A binder at this site must reconcile different kinds of chemistry: exposed aliphatic side chains lie among polar groups, aspartates and arginines, and covering the first risks taking water from the rest. The target is a PIN family toxin component of a Chloroflexota toxin-antitoxin system, possibly a single domain of it. All structures and binding effects here are computed, and none has been tested experimentally.

Target sequence: MIRAVIDTNLIISYLLTQSETTSQLIAHWERGNFVYVISPAMLNELKEVVQRPRLRQHIKGDPAILLDLIEMEAELALHVPTLVGICRDPKDDPIIACAVGGQAAYLVTGDADLLTMVTYQGVTMMRVYDFVNLLNDIETKSR

Starting 70-residue minibinder: MKLTSKERAKRKVEKILRPYRKRIEEFKAAGVKGEEFEKLIDELFYFLLPAFKDSYDYQVMLEELDKAAE

Here is the predicted structure of the unmutated complex.
């Protein structure tokens, strides 16, 4: 089973836009096509961001529905290492740390600083549309 | 140039907000943050969304818009 960390920004993008690509990502997760790995720090960040009034007023529906599903169904990485100075932007270090500690094969992101790393300790950085295409290909071949 | 992804996102927000900066500051100086101000900020929110369709830097977008609205 594919194990992946999803950049918090992609969840926010889904809540705001429901774009085809982010919607397909969420649908793949809901169908069980990959294991969504998340750390306590990333989950707390997501909860904090969706409570910001300007974001919340632009989300149609109740964001708590998805966040509760993530809290209940995503795999919580409990042994996340402290990584410092790995990324050009130190705010990205916890994302990579989650992927390493949670033994994820992929870190799905649109962040160019992460994407230019290509790999880190067995974790492959991948754009969301490439990850969705990978899952689509796997799903199609299994039919 | 060796800007981080976050630094590039901040510059993108400022570039989009620049034509509106004087209007924003006039509302704030007059102490009028009612319905008209919030409508302007909501319009800027929608102007910003397409700029981030590929990078997904919505947290930076929201942070910078909120700072402008403070």
């Amino acid at each position: 089973m594919i194990r992946a960390v999803i950049d918090t920004n992609l969840i926010i993008s889904y809540l705001l836009t429901q774009s085809e690509t982010t919607s397909q990502l969420i649908a793949h997760w809901e169908r069980g096509n990959f294991v969504y790995v998340i750390s306590p720090a990333m989950l707390n960040e997501l909860k904090e961001v969706v409570q910001r009034p300007r974001l919340r007023q632009h989300i149609k529906g109740d964001p708590a529905i998805l966040l509760d599903l993530i809290e209940m169904e995503a795999e919580l990485a409990l042994h996340v290492p402290t990584l410092v100075g790995i990324c050009r932007d130190p705010k990205d270090d916890p994302i990579i740390a989650c992927a390493v500690g949670g033994q994820a094969a992929y870190l799905v992101t649109g962040d160019a600083d992460l994407l230019t790393m290509v790999t880190y300790q067995g974790v492959t950085m991948m754009r969301v549309y490439d990850f969705v295409n990978l899952l689509n290909d796997i799903e199609t071949k299994s039919r | 140039m060796k800007l981080t992804s976050k630094e590039r996102a901040k510059r993108k927000v400022e570039k989009i907000l620049r034509p509106y900066r004087k209007r924003i500051e006039e509302f704030k100086a007059a102490g009028v943050k009612g319905e008209e101000f919030e409508k302007l900020i909501d319009e800027l929110f929608y102007f910003l969304l397409p700029a981030f369709k590929d990078s997904y830097d919505y947290q930076v977008m929201l942070e910078e818009l909120d700072k402008a609205a403070e």

Replacements are always in the binder. Each trial modifies the incumbent, the best design so far, and is judged against it.

## Trial 1: K2D and Y56H

Relative to the starting design, K2D with Y56H is predicted to bind worse. Originally, K2 makes a backbone hydrogen bond to target R88, while loop residue Y56 makes one to target N9 and packs against L10, S13 and V128. The smaller histidine may cover that surface poorly, but the variant has no reliable pose, and the replacements cannot be separated.

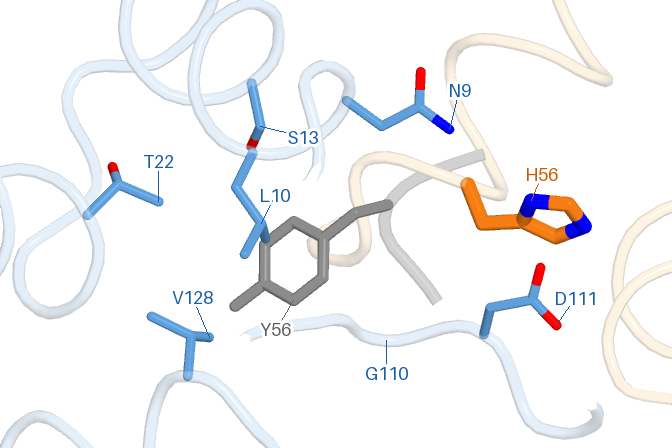
Y56H near target N9, L10, S13 and V128, with the old side chain gray, the new one orange and target residues blue. Here and below, any dashes link polar atoms that lie close in one sampled model; the description keeps to bonds found in a majority of the models.

## Trial 2: D57N and E70D

The computation for D57N with E70D gives tighter binding. Loop position 57 only grazes target N9 in either form, and terminal position 70 has no persistent partner, so the contacts leave the gain unexplained. Both replacements enter the incumbent.

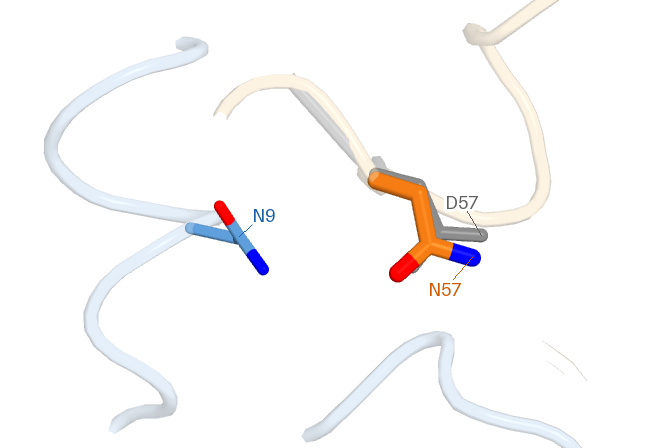
D57N beside target N9.

## Trial 3: L3D and K6N

With L3D and K6N installed, the binder is predicted to hold the target far more loosely. In the incumbent, the L3 backbone bonds to target R88, and K6, on helix 1, forms salt bridges with target D89, D92 and D111. Neutral asparagine cannot balance that acidic cluster, a plausible cause, although L3D may contribute and no dependable pose emerges.

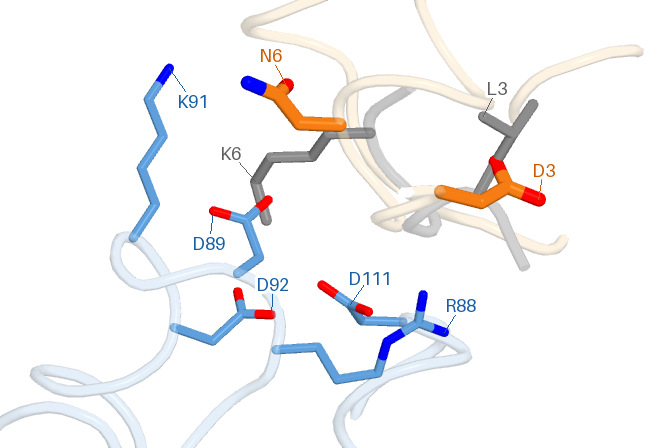
K6N and L3D with target R88, D89, D92 and D111.

## Trial 4: Y46Q and Y58L

Together, Y46Q and Y58L lower the predicted affinity. On helix 2, Q46 still lies against target H58 but lacks the tyrosine's hydrogen bond to it. On helix 3, L58 retains target S13 and L16 and adds N9 and I12, yet nearby binder Y56 loses its packing. Local gains may thus come at a neighbor's expense.

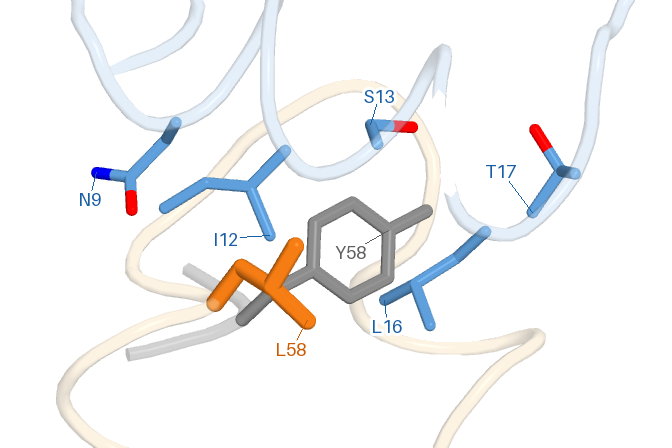
Y58L among target N9, I12, S13 and L16.

## Trial 5: F47E

Compared with the incumbent, F47E is predicted to bind better. Neither side chain at this helix 2 position steadily touches the target. Binder Y58 gains a backbone hydrogen bond to target N9, while some helix 2 contacts with target L16 and H58 lapse. The benefit is presumably indirect, and E47 is retained.

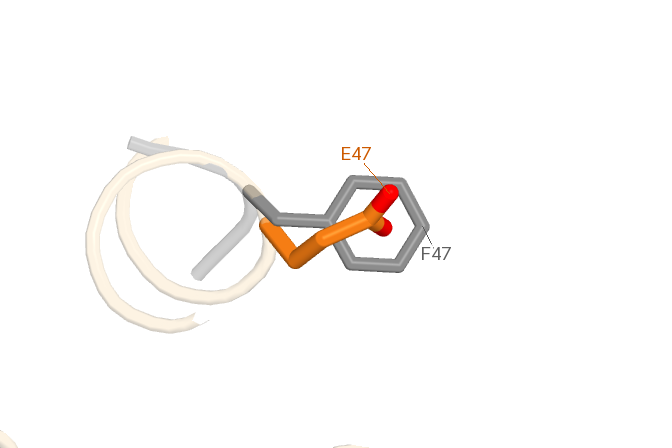
F47E, with no target residue close enough to draw.

## Trial 6: D66E

For D66E, the calculation indicates stronger binding. The helix 3 aspartate pairs with target R54; glutamate, a methylene longer, pairs with R52 while packing against R54. Its reach seems to let it engage both arginines. Binder F45 also recovers target L16, and Y46 its hydrogen bond to target H58. E66 joins the incumbent.

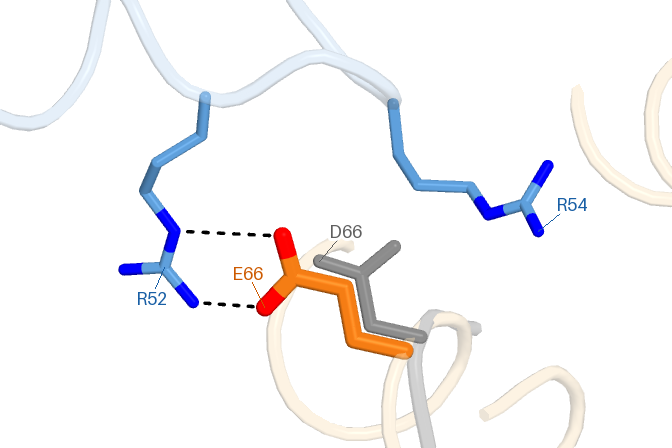
D66E beside target R52 and R54.

## Trial 7: S55A and E66K

Carrying S55A and E66K, the binder is expected to bind much more weakly. Loop residue S55 only brushes target G110 and D111, whereas E66 supplies the salt bridge to target R52. Placing lysine among arginines is the likelier culprit, but the variant lacks a credible pose and S55A is not tested alone.

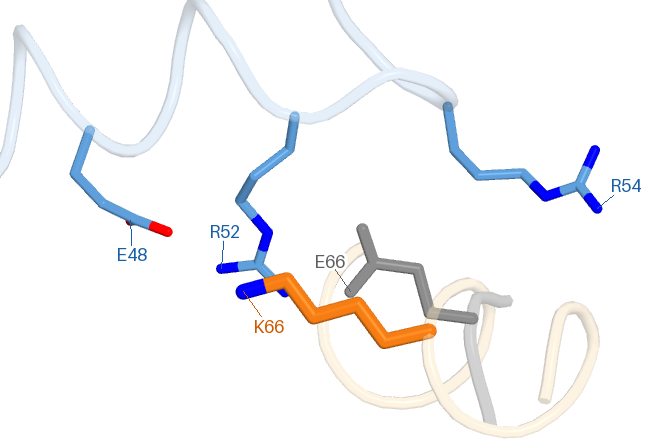
E66K near target R52 and R54, with the variant laid onto the earlier design's pose.

## Trial 8: E66R

On its own, E66R sharply reduces the predicted affinity. No trustworthy pose is found, but the chemistry suggests a reason: a carboxylate attracted to target R52 and R54 becomes a guanidinium group that they should repel.

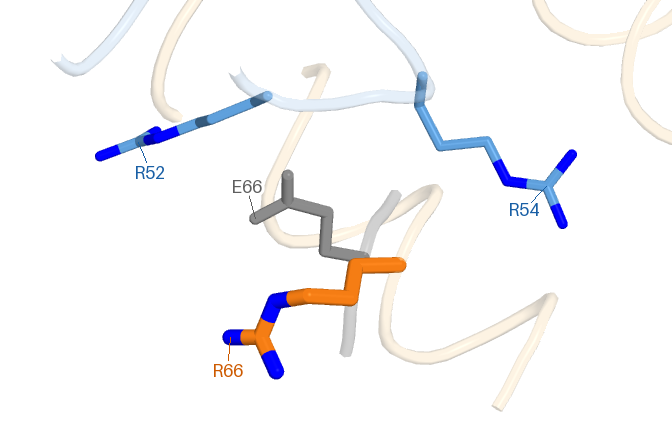
E66R with target R52 and R54.

## Trial 9: D42L

Against the incumbent, D42L is expected to bind far worse. Leucine preserves this helix 2 position's packing on target H58 but cannot make the aspartate's hydrogen bond to Q57. Binder F45 also loses target L16, and L62 loses R52 and R54. A polar group here may help seat the surrounding helices.

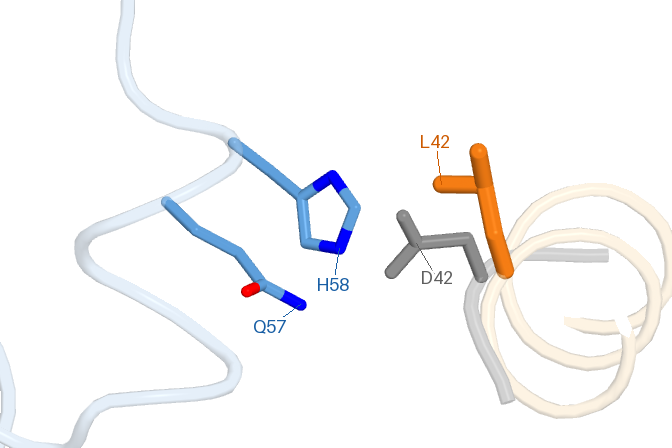
D42L beside target Q57 and H58.

## Trial 10: K2A and L3N

Computed binding for K2A with L3N is much weaker. Both original residues make backbone hydrogen bonds to target R88, and neither successor keeps a lasting contact. Since those bonding groups remain in the main chain, the side chains may matter by positioning the N-terminal loop.

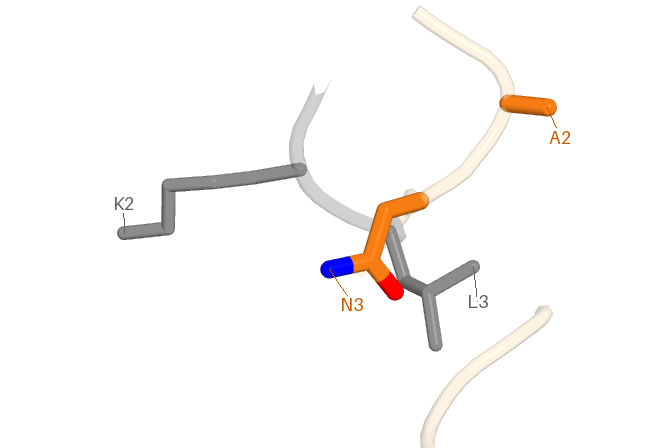
K2A and L3N, with the old binder laid onto the new pose and no target residue close enough to draw.

## Trial 11: L17M and D42S

Given L17M and D42S, the binder is predicted to bind more tightly. Position 17, on helix 1, stays clear of the target. Serine keeps the hydrogen bond to target Q57 while giving up packing on H58, the reverse of leucine, which suggests that the bond matters more. Binder F45 gains target L55, though Q59 loses its bond to target E45. Both replacements are carried forward, their separate shares unknown.

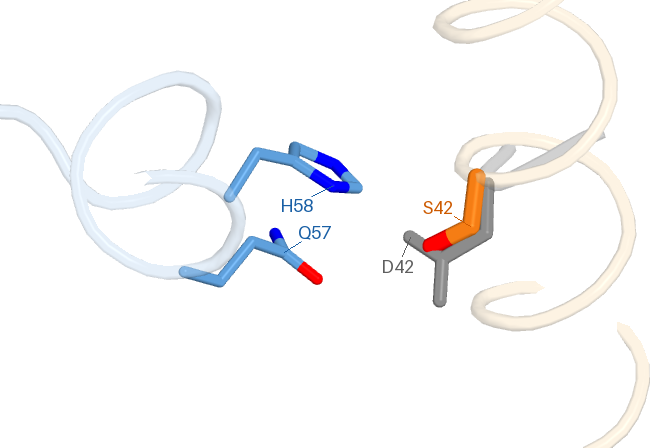
D42S beside target Q57 and H58.

## Trial 12: S55T and Y58F

The combination of S55T and Y58F greatly lowers the modelled affinity. T55 settles against target G110, and F58 keeps the tyrosine's packing on target I12, S13 and L16 but loses the backbone bond to N9. Binder K6 also parts from target D92 and D111, and Y56 from L10. Either small change could be shifting the binder.

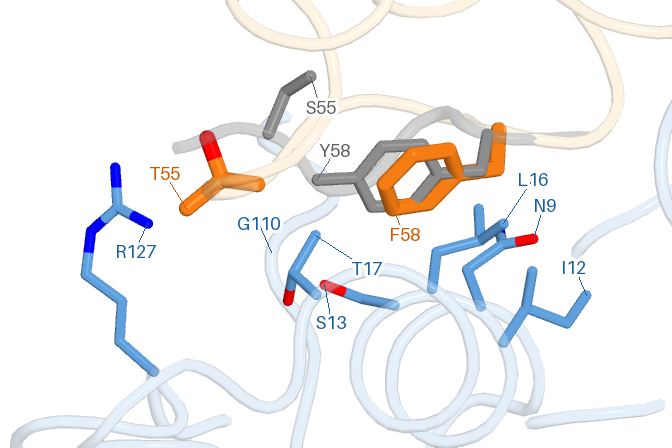
Y58F and S55T with target N9, I12, S13, L16 and G110.

## Trial 13: L3F and Y56E

Set beside the incumbent, L3F with Y56E is predicted to bind much worse. F3 only skims target R88, without the backbone bond. E56 keeps its backbone bond to target N9 but abandons L10, S13 and V128 for G110 and D111. Trading aromatic packing for a carboxylate beside an aspartate looks costly, though L3F may share responsibility.

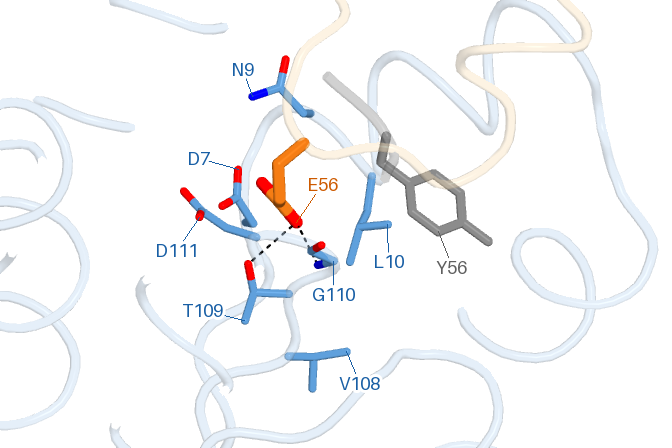
Y56E near target N9, L10, G110 and D111.

## Trial 14: E66P

The estimate for E66P is far weaker binding, with no well-defined pose. Proline removes the charge that pairs with target R52 and, lacking an amide hydrogen, may also distort helix 3.

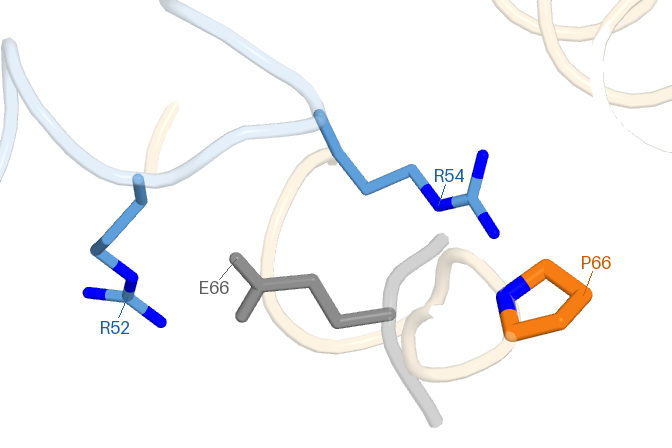
E66P near target R52 and R54, with the variant laid onto the earlier design's pose.

## Trial 15: E66R

With E66R now placed in the incumbent containing M17 and S42, the binder is predicted to bind far more loosely. The pose is again unresolved, consistent with repulsion from target R52 and R54 in both backgrounds.

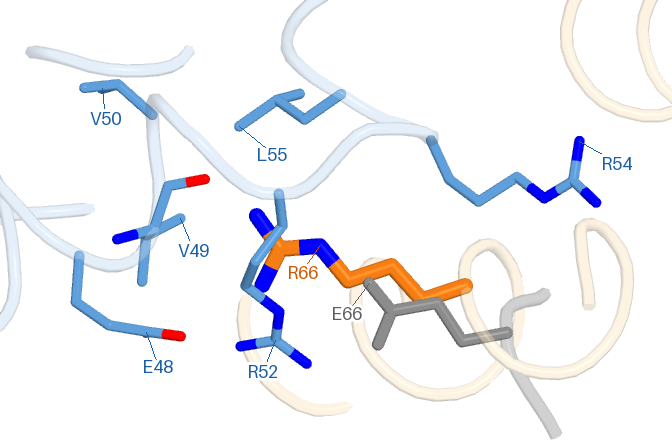
E66R near target R52, R54 and L55, with the variant laid onto the earlier design's pose.

## Trial 16: R8E

The effect of R8E is a steep fall in predicted affinity. R8, on helix 1, lies near target R88, so reversing its charge might seem helpful. However, E8 finds no stable partner. Although binder S5 gains hydrogen bonds, K6 loses its salt bridge to target D111, and D70 loses one it has by now formed with target R54. Added negative charge may sit poorly near the acidic cluster.

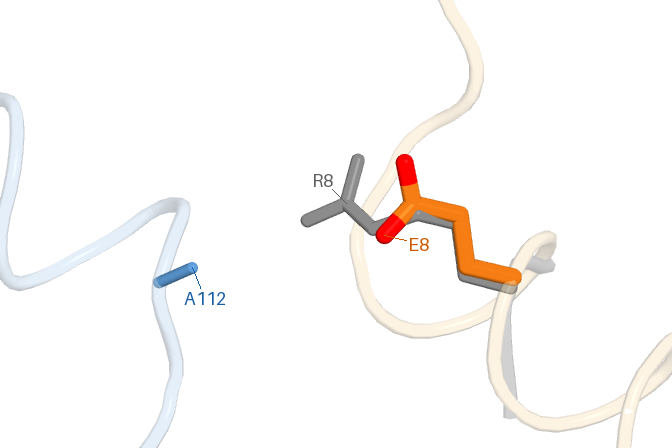
R8E near target A112.

## Trial 17: F45D and D70E

Relative to the incumbent, F45D with D70E is expected to bind far worse. F45, on helix 2, packs against target L16, L55 and H58, where burying aspartate should be expensive. D70E keeps its charge but might disturb the pairing with target R54. With paired replacements and no reliable pose, the cause remains uncertain.

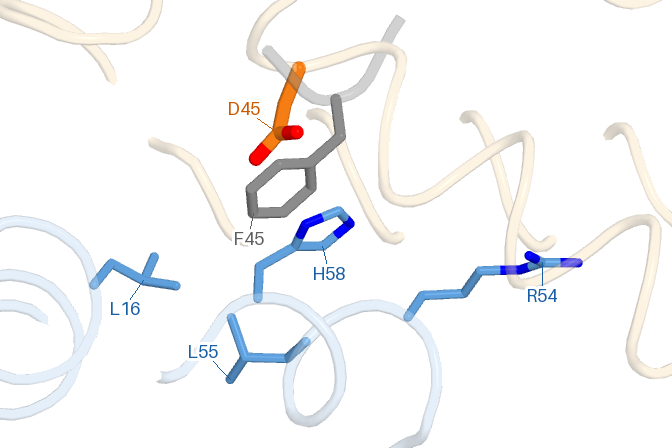
F45D near target L16, L55 and H58, with the variant laid onto the earlier design's pose.

## Trial 18: F45Y

Binding computed for F45Y is much weaker. Tyrosine retains target H58 but loses L16 and L55; binder Y56 also loses its bond to target N9, and L62 its packing on R52 and R54. This leucine-lined patch apparently has no room or partner for a hydroxyl.

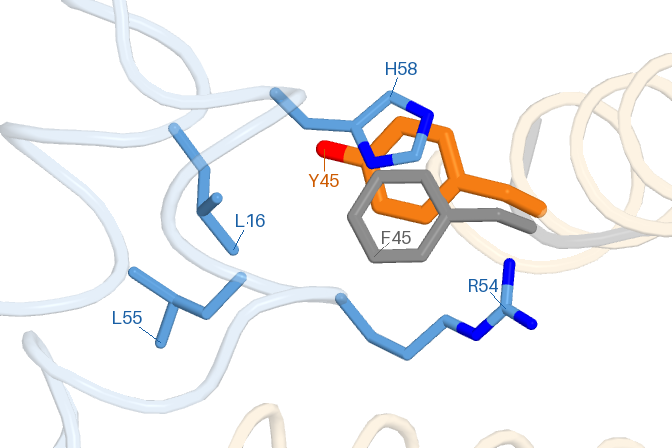
F45Y with target L16, L55 and H58.

## Trial 19: K6N

With K6N alone, the binder is expected to hold the target much less tightly. Asparagine still touches target D89, but the salt bridges to D89, D92 and D111 disappear. New hydrogen bonds from binder S5 do not compensate, which implicates the lysine's charge and reach.

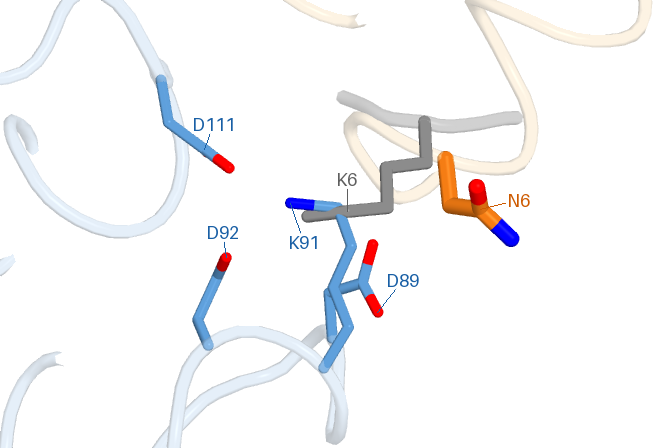
K6N near target D89, D92 and D111.

## What the target asks of a binder

The best design is the incumbent from trial 11, carrying L17M, D42S, F47E, D57N, D66E and E70D. It has a confidently modelled interface and is predicted to bind far better than the start.

Final sequence: MKLTSKERAKRKVEKIMRPYRKRIEEFKAAGVKGEEFEKLISELFYELLPAFKDSYNYQVMLEELEKAAD

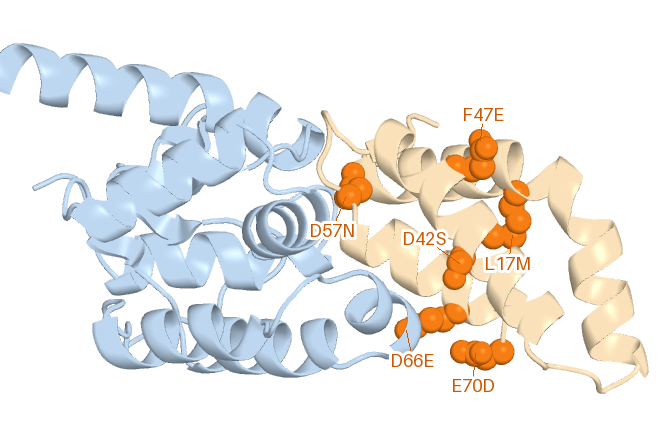
The final complex, with the target pale blue, the binder pale orange and side chains that differ from the start as orange spheres.

The predictions favor charge complementarity around a closely fitted hydrophobic patch. Binder K6 supplies a long cation for target D89, D92 and D111, while E66, accompanied by E38 and D70, offers acidic groups to target R52 and R54. Position 45 suits unsubstituted phenylalanine against target L16 and L55, and position 42 a small hydrogen-bonding side chain for target Q57.

On evidence from paired replacements only, the models also favor keeping Y46 against target H58, Y56 and Y58 around target N9 and S13, and K2 and L3 beside target R88. They disfavor a cation or proline at 66, polar groups at 45, leucine at 42, asparagine at 6 and glutamate at 8.